# Designing a minibinder for Transport inhibitor response 1-like protein

The target was Transport inhibitor response 1-like protein from Mesangiospermae.

Target sequence: MLSRLQKLVELVGQLGTPVSVLYFCRQMTNDALVTIARNRPNMIRFRLCIIEPQTPDYSTLEPLDTGFGAIVQHCKELRRLSLSGLLTDRVFEYIGVHAKTLEMLSLAFARDSDLGLHYVLSGCESLRKLEIKDCPFGDEALLANAAKLETMRSLWMSNCSVSFEACKLLAQKLPGLNVEVIDERGHPDTRPQSCPVEKLYIYRTVLGRRFDTPGFVWIIAEDASSTPYSNGNCSLASS

Starting binder: DDFDDFDFDREEMVRVIEQFFEYLRENGRGSISSAWSLFHFIVDPDDDDDEFTEEFKKEVERQAKEFLRE

This is the structural model for those sequences.
Amino acid sequence: MLSRLQKLVELVGQLGTPVSVLYFCRQMTNDALVTIARNRPNMIRFRLCIIEPQTPDYSTLEPLDTGFGAIVQHCKELRRLSLSGLLTDRVFEYIGVHAKTLEMLSLAFARDSDLGLHYVLSGCESLRKLEIKDCPFGDEALLANAAKLETMRSLWMSNCSVSFEACKLLAQKLPGLNVEVIDERGHPDTRPQSCPVEKLYIYRTVLGRRFDTPGFVWIIAEDASSTPYSNGNCSLASS
Amino acid sequence: DDFDDFDFDREEMVRVIEQFFEYLRENGRGSISSAWSLFHFIVDPDDDDDEFTEEFKKEVERQAKEFLRE
């Protein structure tokens, strides 16, 4: 069943503006990605997430390296890129060589790659934000590349293999880096608590309330009967 | 130009978001942290040039609420 993928390729080919492409899918092919790259060389944002971890090219079962490689080769003004699916070190080498304007890289549902991180951090001179989700990325890869993260402003991670100690050490070495790592396993939090949002993290450089926190977080936090904005009374004042 | 590259109808928008929460459920990841992580990843609150409509953001939040009730 390729009707949704074929529809995506057709819609992207019809759009004449340098806008974002955002699609969440279970299927992707290298041919579709190559077609998108050729038809949209002026893209600034390509945001795609293939939901199933390490999903290969739907037709050939090969890695998606050539497709994402074509995106970075043809889209010379690309600032934001998300990668997912079955990838090898080859795609990260392409990104390091070609994606010189890239400011944000998002990696989701992919195989870990210490060498891939090295290629990206060594080659992507404009990179300011790195986002890693549902990857077996761990402490060794994080700390081995710490010096290269000096130009980053933000590192966001969720459902990876990094520890509190590695995150703390990294943040100490790079005081200009905002580190936020989500704790999806719900481990007991031994830190002093001032805001329920902090319980959502393994590590967080800037503590306190996030004003971008959606309502569902606040509703559940109110069941715990606490708020950092209370003036010492038992009453909750909400905005 | 601020226009989204896709003109999703509402039915497709709902279905796209459902696939992410279905994945979490299928993998036993029903925590508030997982829902927050997914919301952050989809909506990307740090993107100053975010082109998502408020309708899209509200739908992600609505489905997160329903997901957490399970």
């Amino acid at each position: 069943m390729l009707s949704r993928l074929q529809k995506l390729v057709e819609l992207v080919g019809q759009l004449g503006t340098p806008v974002s492409v955002l699609y969440f899918c279970r299927q992707m092919t290298n041919d579709a990605l190559v077609t998108i790259a050729r038809n949209r060389p002026n893209m600034i944002r390509f945001r795609l997430c293939i939901i199933e971890p390490q999903t290969p090219d739907y037709s050939t079962l090969e890695p998606l390296d050539t497709g994402f490689g074509a995106i970075v080769q043809h889209c010379k003004e690309l600032r934001r890129l998300s990668l997912s699916g079955l990838l090898t070190d080859r795609v990260f080498e392409y990104i390091g060589v070609h994606a010189k304007t890239l400011e944000m890289l998002s990696l989701a549902f992919a195989r870990d790659s210490d060498l891939g991180l090295h290629y990206v951090l060594s080659g992507c001179e404009s990179l300011r934000k790195l986002e890693i989700k549902d990857c077996p990325f761990g402490d060794e890869a994080l700390l081995a590349n710490a010096a290269k993260l000096e130009t980053m402003r933000s590192l966001w991670m969720s459902n990876c293999s990094v520890s509190f100690e590695a995150c703390k050490l990294l943040a100490q070495k790079l005081p200009g880096l905002n580190v936020e790592v989500i704790d999806e396993r719900g481990h007991p939090d031994t830190r002093p608590q001032s805001c329920p949002v902090e319980k959502l993290y393994i590590y967080r450089t800037v503590l306190g309330r996030r004003f971008d926190t959606p309502g569902f977080v606040w509703i559940i936090a109110e069941d715990a009967s606490s708020t950092p904005y209370s003036n010492g009374n038992c009453s909750l004042a909400s905005s | 130009d601020d226009f989204d590259d896709f003109d999703f109808d509402r039915e497709e928008m709902v279905r796209v978001i459902e696939q992410f929460f279905e994945y979490l459920r299928e993998n036993g990841r029903g925590s508030i942290s997982s829902a927050w992580s997914l919301f952050h990843f989809i909506v990307d609150p740090d993107d100053d040039d975010d082109e998502f409509t408020e309708e899209f953001k509200k739908e992600v939040e609505r489905q997160a609420k329903e997901f957490l009730r399970e």

All structures and binding outcomes described here were computed predictions, not measurements.

## The acidic loop

The first candidate changed binder Asp5 to Leu, Asp44 to Gln and Asp47 to Trp. Asp5 had touched target Leu15, Asp44 had formed salt bridges with target Arg80 and Lys129, and Asp47 had also paired with Arg80. The predicted effect was strongly negative. No reliable placement emerged, perhaps because the loop had lost charges that complemented this basic patch.

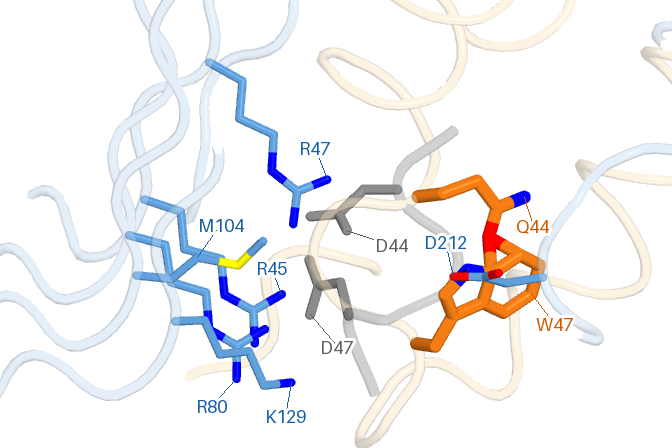
Asp44 to Gln and Asp47 to Trp near target Arg45, Arg80 and Lys129, with old side chains gray, new ones orange and target residues blue. The close-ups each come from a single predicted structure, whose polar contacts are dashed; only those that persist from model to model count as bonds in the text.

Still working from the starting design, candidate 2 combined Ser37 to Asn, Asp44 to Gln and Asp46 to His. Ser37 had hydrogen-bonded to target Lys133, Ser158 and Glu184, and both aspartates had paired with target Lys129. Again the predicted effect was sharply negative. The binder moved, Asn37 lost the Lys133 bond, and the new loop residues only grazed the target, suggesting that the salt bridges mattered.

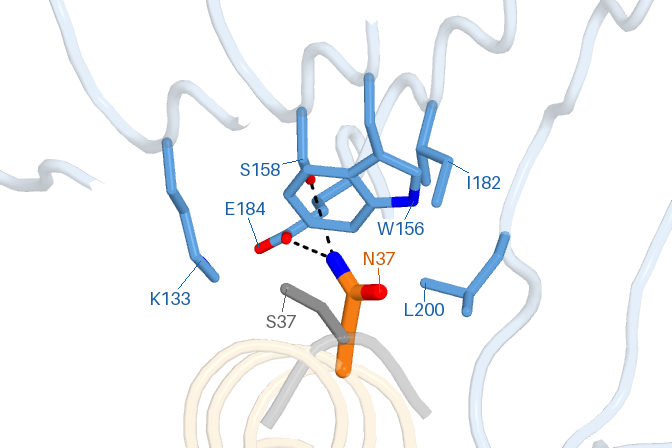
Ser37 to Asn among target Lys133, Ser158 and Glu184.

## The surface around target Phe24

Candidate 3 changed Phe20 to Val, Ile42 to Leu and Val43 to Gln. Phe20 had rested against target Phe24, Cys49 and Ile51, Ile42 also met Phe24, and Val43 had no stable partner. The predicted effect was heavily negative. Leu42 reached target Leu22 and Cys49, and Gln43 bonded to target Arg47, but Val20 retained only Phe24. Valine was probably too short to cover this hydrophobic patch.

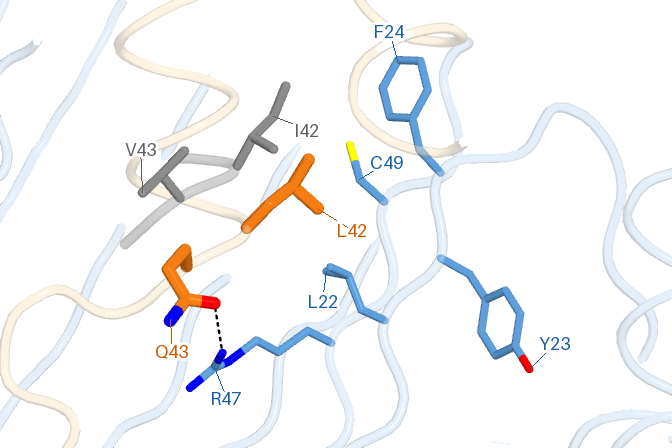
Ile42 to Leu and Val43 to Gln near target Leu22, Phe24, Arg47 and Cys49.

Next came Gln19 to Asn, Phe20 to Arg and Asp44 to Asn. Gln19 had merely brushed the region around target Arg4 and Phe24, while the others held the hydrophobic and basic patches. A strongly negative effect was predicted, with no dependable binding arrangement. Placing charge on a nonpolar surface while removing it from a salt bridge plausibly weakened both sites.

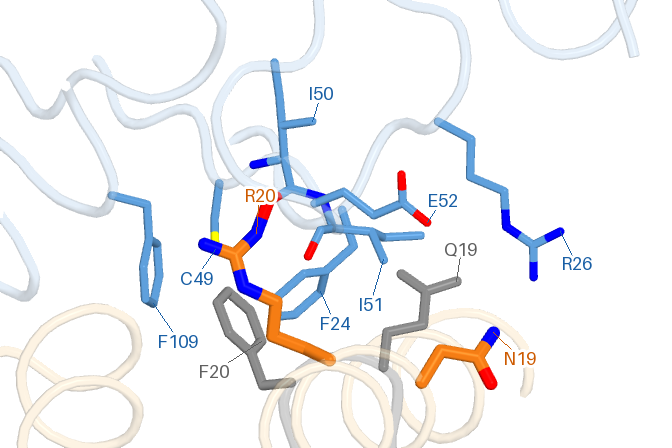
Phe20 to Arg and Gln19 to Asn near target Phe24, Arg26, Cys49 and Ile51.

Candidate 5 carried Asp1 to Glu, Gln19 to Glu and Phe39 to Leu. Asp1 was free, Gln19 peripheral, and Phe39 lay against target Pro214 and Phe216. The predicted effect proved markedly negative. Glu19 gained a salt bridge with target Arg4, but Leu39 only skimmed Pro214, and the displaced binder lost several hydrophobic contacts. The new charge pair apparently could not compensate.

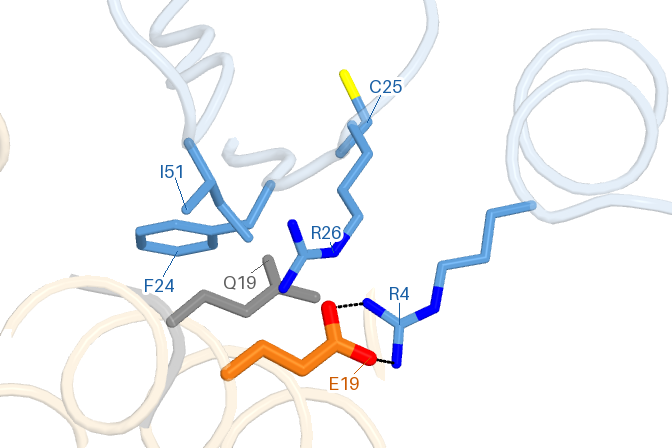
Gln19 to Glu near target Arg4, Phe24 and Arg26.

Glu12 to Leu, Phe20 to Ile and Glu51 to Lys followed. Glu12 had paired with target Arg4, Phe20 had covered its patch, and Glu51 had hydrogen-bonded to target Ser20. The predicted effect was negative. In an altered position, the binder lost both polar links and Ile20 hardly reached the target, so either kind of loss could have contributed.

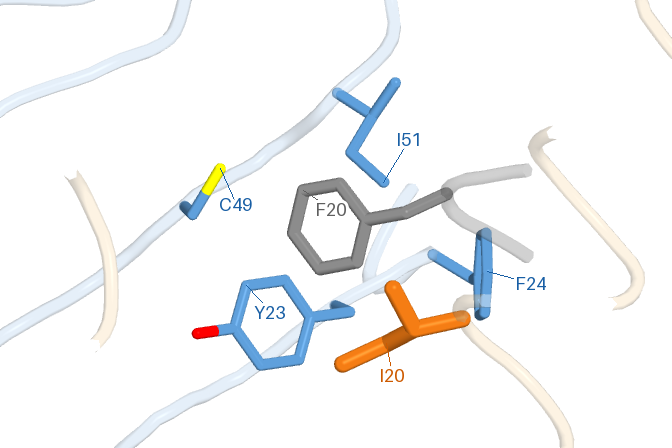
Phe20 to Ile near target Tyr23, Phe24, Cys49 and Ile51.

Candidate 7 changed Phe6 to Leu, Ile42 to Val and Phe52 to Tyr. Both phenylalanines had contacted target Leu22, and Ile42 had met target Phe24. Here the predicted effect was strongly negative. Val42 kept Phe24 and added a backbone bond to target Arg47, but Leu6 and Tyr52 disengaged as the binder moved. Reduced hydrophobic burial was a likely cost.

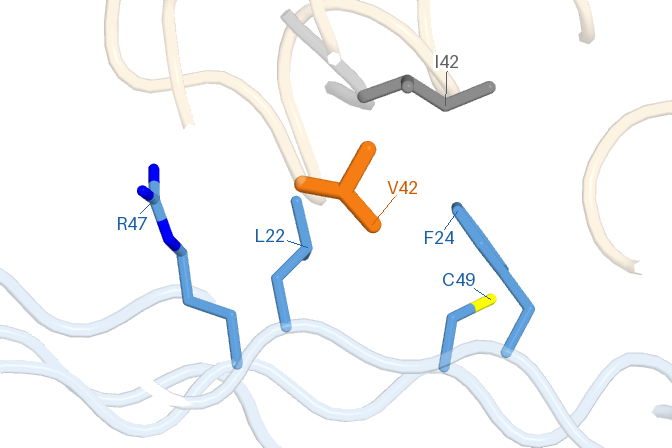
Ile42 to Val beside target Leu22, Phe24, Arg47 and Cys49.

## The rim and its charged residues

Candidate 8 introduced Phe6 to Tyr, Gly30 to Asn and Asp48 to Gln. Of the old residues, only Phe6 had a steady partner, target Leu22. The predicted effect was positive, and this became the current lead, with all three replacements carried forward. None made a lasting target contact. Binder Asp49 gained a salt bridge with target Arg79 while Asp44 lost its link to target Lys129, so the contacts did not readily explain the gain.

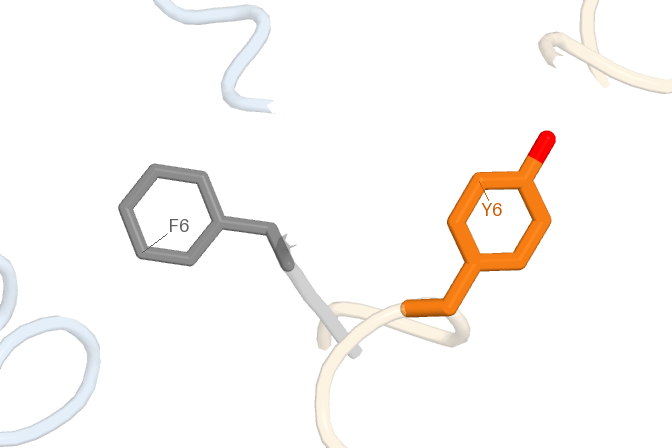
Phe6 to Tyr, with the old binder overlaid on the new pose and no target residue near enough to draw.

The current lead then received Glu12 to Lys, Phe20 to Leu and Ala35 to Leu. In that model, Glu12 bonded to target Tyr23, Phe20 also reached target Phe109, and Ala35 touched target Phe216. The predicted effect was decidedly negative, by a wide margin. The binder slid, Lys12 lost the bond, and Leu35 still met Phe216. Leu20 kept only target Phe24, again suggesting that aliphatic side chains could not match the ring's coverage.

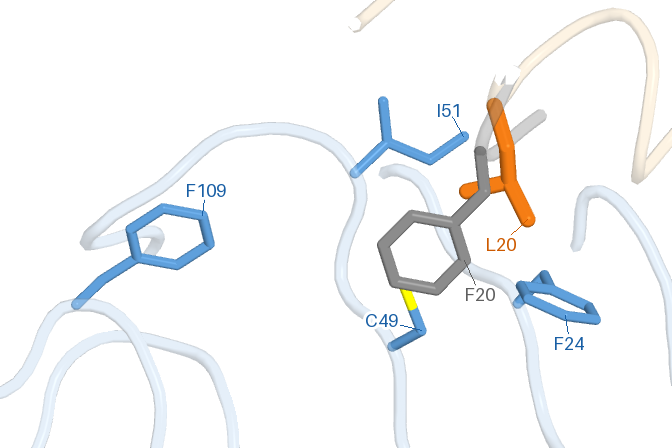
Phe20 to Leu near target Phe24, Cys49, Ile51 and Phe109.

Candidate 10 tested Arg29 to Lys, Glu51 to Asn and Glu61 to Arg. Arg29 had bridged target Asp134 and Glu184, Glu51 had paired with target Arg45, and Glu61 had bonded to the backbone of target Gly215. A large negative effect was predicted. Lys29 only brushed Glu184, and the other two lost contact. Lysine may have lacked the forked geometry needed to engage both acids.

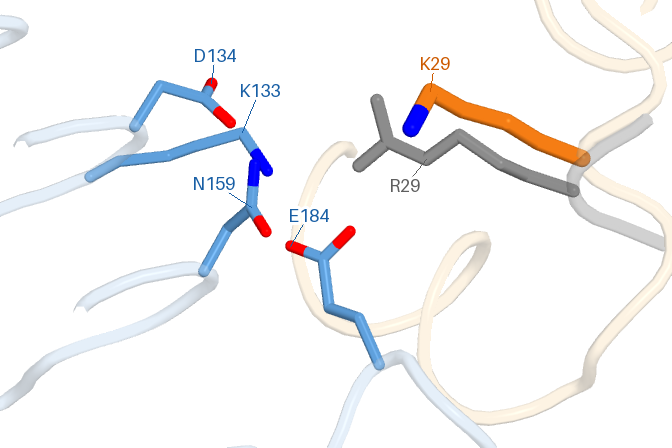
Arg29 to Lys near target Lys133, Asp134, Asn159 and Glu184.

## The central helix and its neighbors

Candidate 11 changed Ser33 to Ala, Phe41 to Trp and Asp47 to Glu. Ser33 had bonded to the backbone of target Asp183, Phe41 had contacted target Phe24, Cys49, Ala108 and Lys133, and Asp47 had paired with target Arg45 and Arg80. The predicted effect was positive, so the current lead took on all three replacements. Ala33 gave up its bond, Glu47 preserved the salt bridges, and Trp41 traded Phe24 for target Ile51 and Phe109. The larger ring may have filled the site better, though its contribution was not isolated.

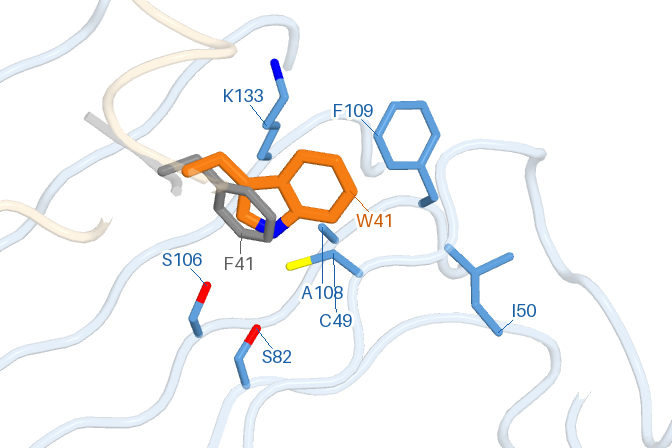
Phe41 to Trp among target Cys49, Ala108, Phe109 and Lys133.

From this lead came Asp7 to Asn, Trp41 to Phe and Asp44 to Pro. Asp7 had hydrogen-bonded to the target backbone at Leu22, Phe24 and Cys25, Trp41 had occupied the central site, and Asp44 had paired with target Arg47 and Arg80. The predicted effect was strongly negative. With the binder repositioned, Asn7 detached, Phe41 missed target Ile51 and Phe109, and Pro44 formed no salt bridges. Since earlier leads had tolerated Phe41, the polar losses probably contributed.

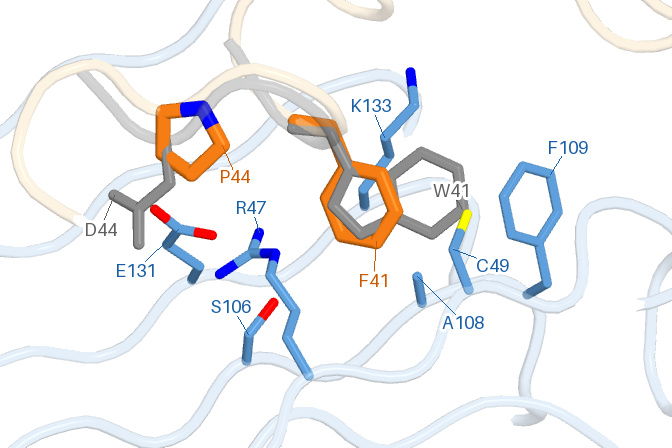
Trp41 to Phe and Asp44 to Pro near target Arg47, Cys49, Phe109 and Lys133.

Candidate 13 combined Tyr23 to Arg, Phe39 to Leu and Trp41 to Phe. Binder Tyr23 had shared target Ile51 and Phe109 with Trp41, while Phe39 had covered target Pro214 and Phe216. Its predicted effect was also heavily negative. In a displaced binder, Arg23 paired with target Glu52 but approached the like charge of target Arg26. None of the new residues reached Phe109 or Pro214, pointing to poorer hydrophobic coverage.

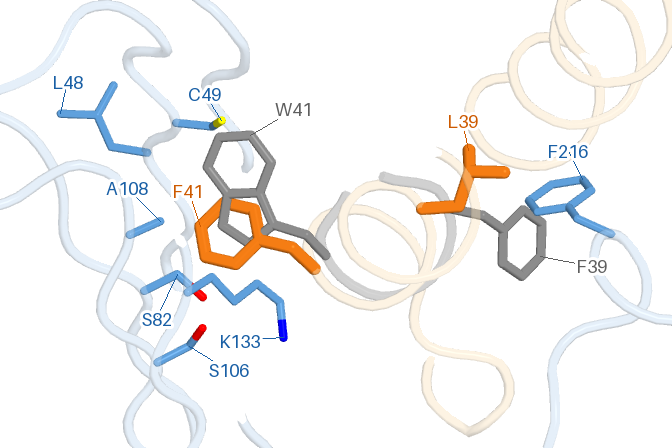
Trp41 to Phe and Phe39 to Leu near target Cys49, Ala108, Lys133 and Phe216.

Candidate 14 changed Asp7 to Glu, Ile32 to Arg and Trp36 to Arg. Asp7 had gripped the target backbone, Ile32 had touched target Leu200, and Trp36 had bonded to target Tyr201 while lying against Thr213, Pro214 and Val217. The effect was predicted to be negative. The binder moved, Glu7 let go, and Arg32 met target Ile220. Arg36 lost the Tyr201 bond and sat near target Arg210, where repulsion was plausible.

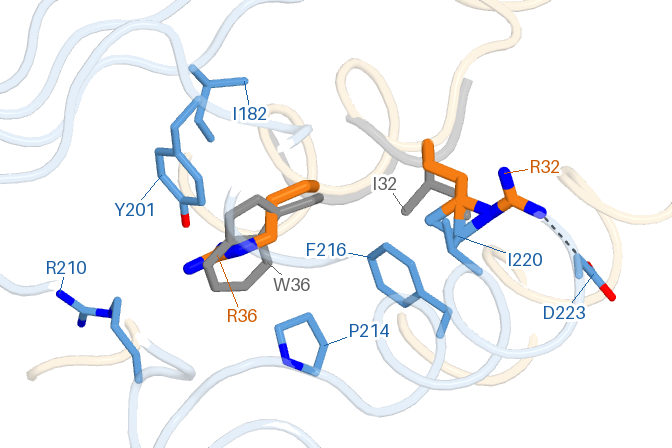
Trp36 to Arg and Ile32 to Arg near target Tyr201, Arg210, Pro214 and Ile220.

Gln19 to Trp, Trp36 to Val and Glu47 to Trp came next. Gln19 had grazed target Arg26, Trp36 had lain by target Pro214, and Glu47 had bridged target Arg45 and Arg80. The predicted effect was severely negative, and the binder could not be placed reliably. Losing a large anchoring ring together with an acid offered a likely explanation.

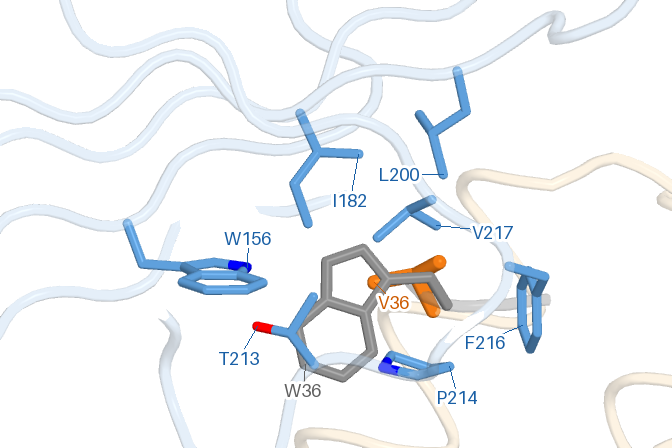
Trp36 to Val near target Thr213, Pro214 and Val217.

Candidate 16 carried Tyr6 to Glu, Ser34 to Arg and His40 to Ile. In the current lead, Tyr6 touched target Leu22, Ser34 bonded to target Glu184, and His40 bonded to target Glu131 while resting on Trp156. A strongly negative effect was predicted. The binder adopted a different orientation, with Glu6 and Ile40 unengaged and Arg34 skimming the area around target Pro53. The lost hydrogen bonds may have helped align the helix.

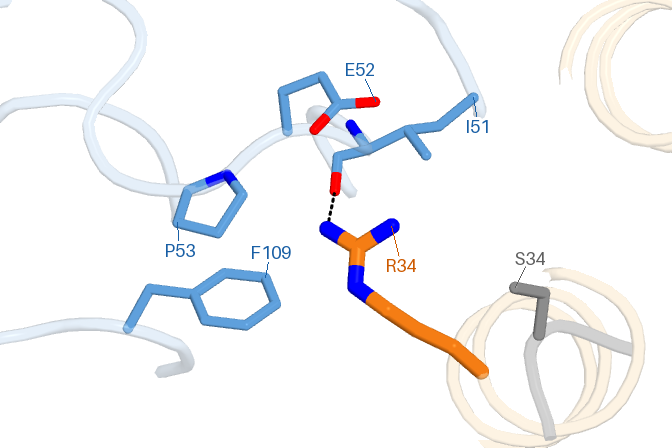
Ser34 to Arg near target Ile51, Pro53 and Phe109, with the old binder overlaid on the new pose.

## The helix and the N-terminal strand

Candidate 17 changed Asp2 to Lys, Ala33 to Arg and His40 to Phe. Asp2 had paired with target Arg45, Ala33 had lightly touched the region around target Glu184, and His40 had engaged target Glu131 and Trp156. The predicted effect was sharply negative. The binder shifted, Lys2 lost contact, Arg33 found no salt bridge, and Phe40 met target Phe216 instead. A ring without histidine's hydrogen bond seemed insufficient, although the charge reversal could also have hurt.

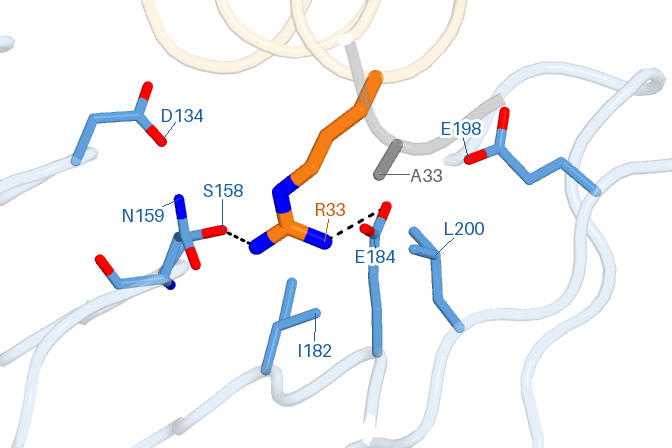
Ala33 to Arg near target Ile182, Glu184, Glu198 and Leu200, with the old binder overlaid on the new pose.

Candidate 18 combined Asp5 to Leu, Glu12 to Leu and Ile42 to Asp. Asp5 had paired with target Arg40 and the Ser20 backbone, Glu12 had brushed target Arg4, and Ile42 had contacted target Phe24, Cys49 and the Arg47 backbone. The predicted effect was strongly negative. In the repositioned binder, Leu5 found target Leu8, Val12 and Leu22, Leu12 was free, and Asp42 lay by target Lys129. The new hydrophobic contacts apparently did not repay the lost anchors.

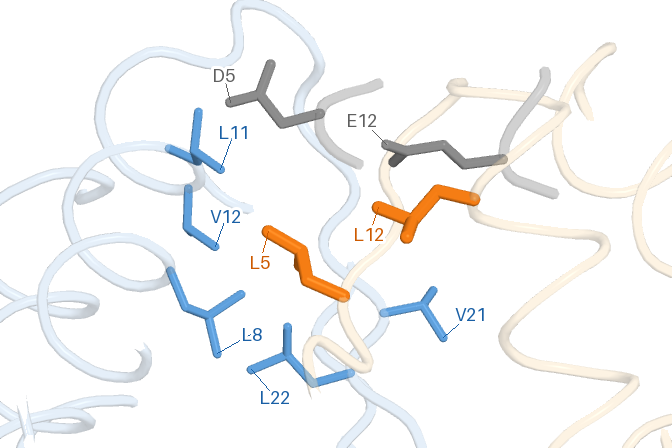
Asp5 to Leu and Glu12 to Leu near target Leu8, Val12 and Leu22, with the old binder overlaid on the new pose.

## What the predictions favor

Candidate 11 was the best design overall, with a confidently modelled interface. It differed from the start by Phe6 to Tyr, Gly30 to Asn, Ser33 to Ala, Phe41 to Trp, Asp47 to Glu and Asp48 to Gln.

Final binder: DDFDDYDFDREEMVRVIEQFFEYLRENGRNSIASAWSLFHWIVDPDEQDDEFTEEFKKEVERQAKEFLRE

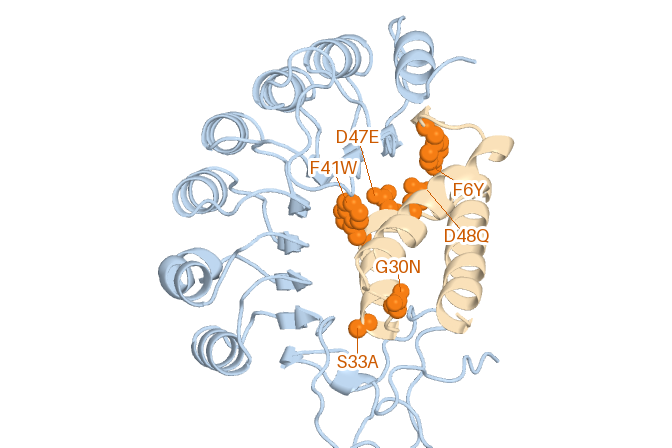
The final complex, with the target pale blue, the binder pale orange and side chains that differ from the start as orange spheres.

Because replacements came in groups, the preferences at single positions remained inferences. The predictions favored aromatic binder residues on two hydrophobic surfaces. Phe20, Tyr23 and Trp41, supported by Ile42, covered target Phe24, Cys49, Ile51 and Phe109, while Trp36 and Phe39 covered the region around target Pro214 and Phe216.

They also favored acids at binder positions 44, 46 and 47, facing target Arg45, Arg47, Arg80 and Lys129, and Arg29 opposite target Asp134 and Glu184. Binder Ser34, Ser37 and His40 supplied hydrogen bonds along the central helix, and Asp5 and Asp7 tied the N-terminal segment to the target backbone.

The changes to avoid, by these predictions, were shrinking or charging the hydrophobic anchors, neutralizing the interacting acids, and removing the hydrogen bonds of Asp7 or His40. Both predicted gains came from candidates that kept the aromatic rings and the target-facing charges.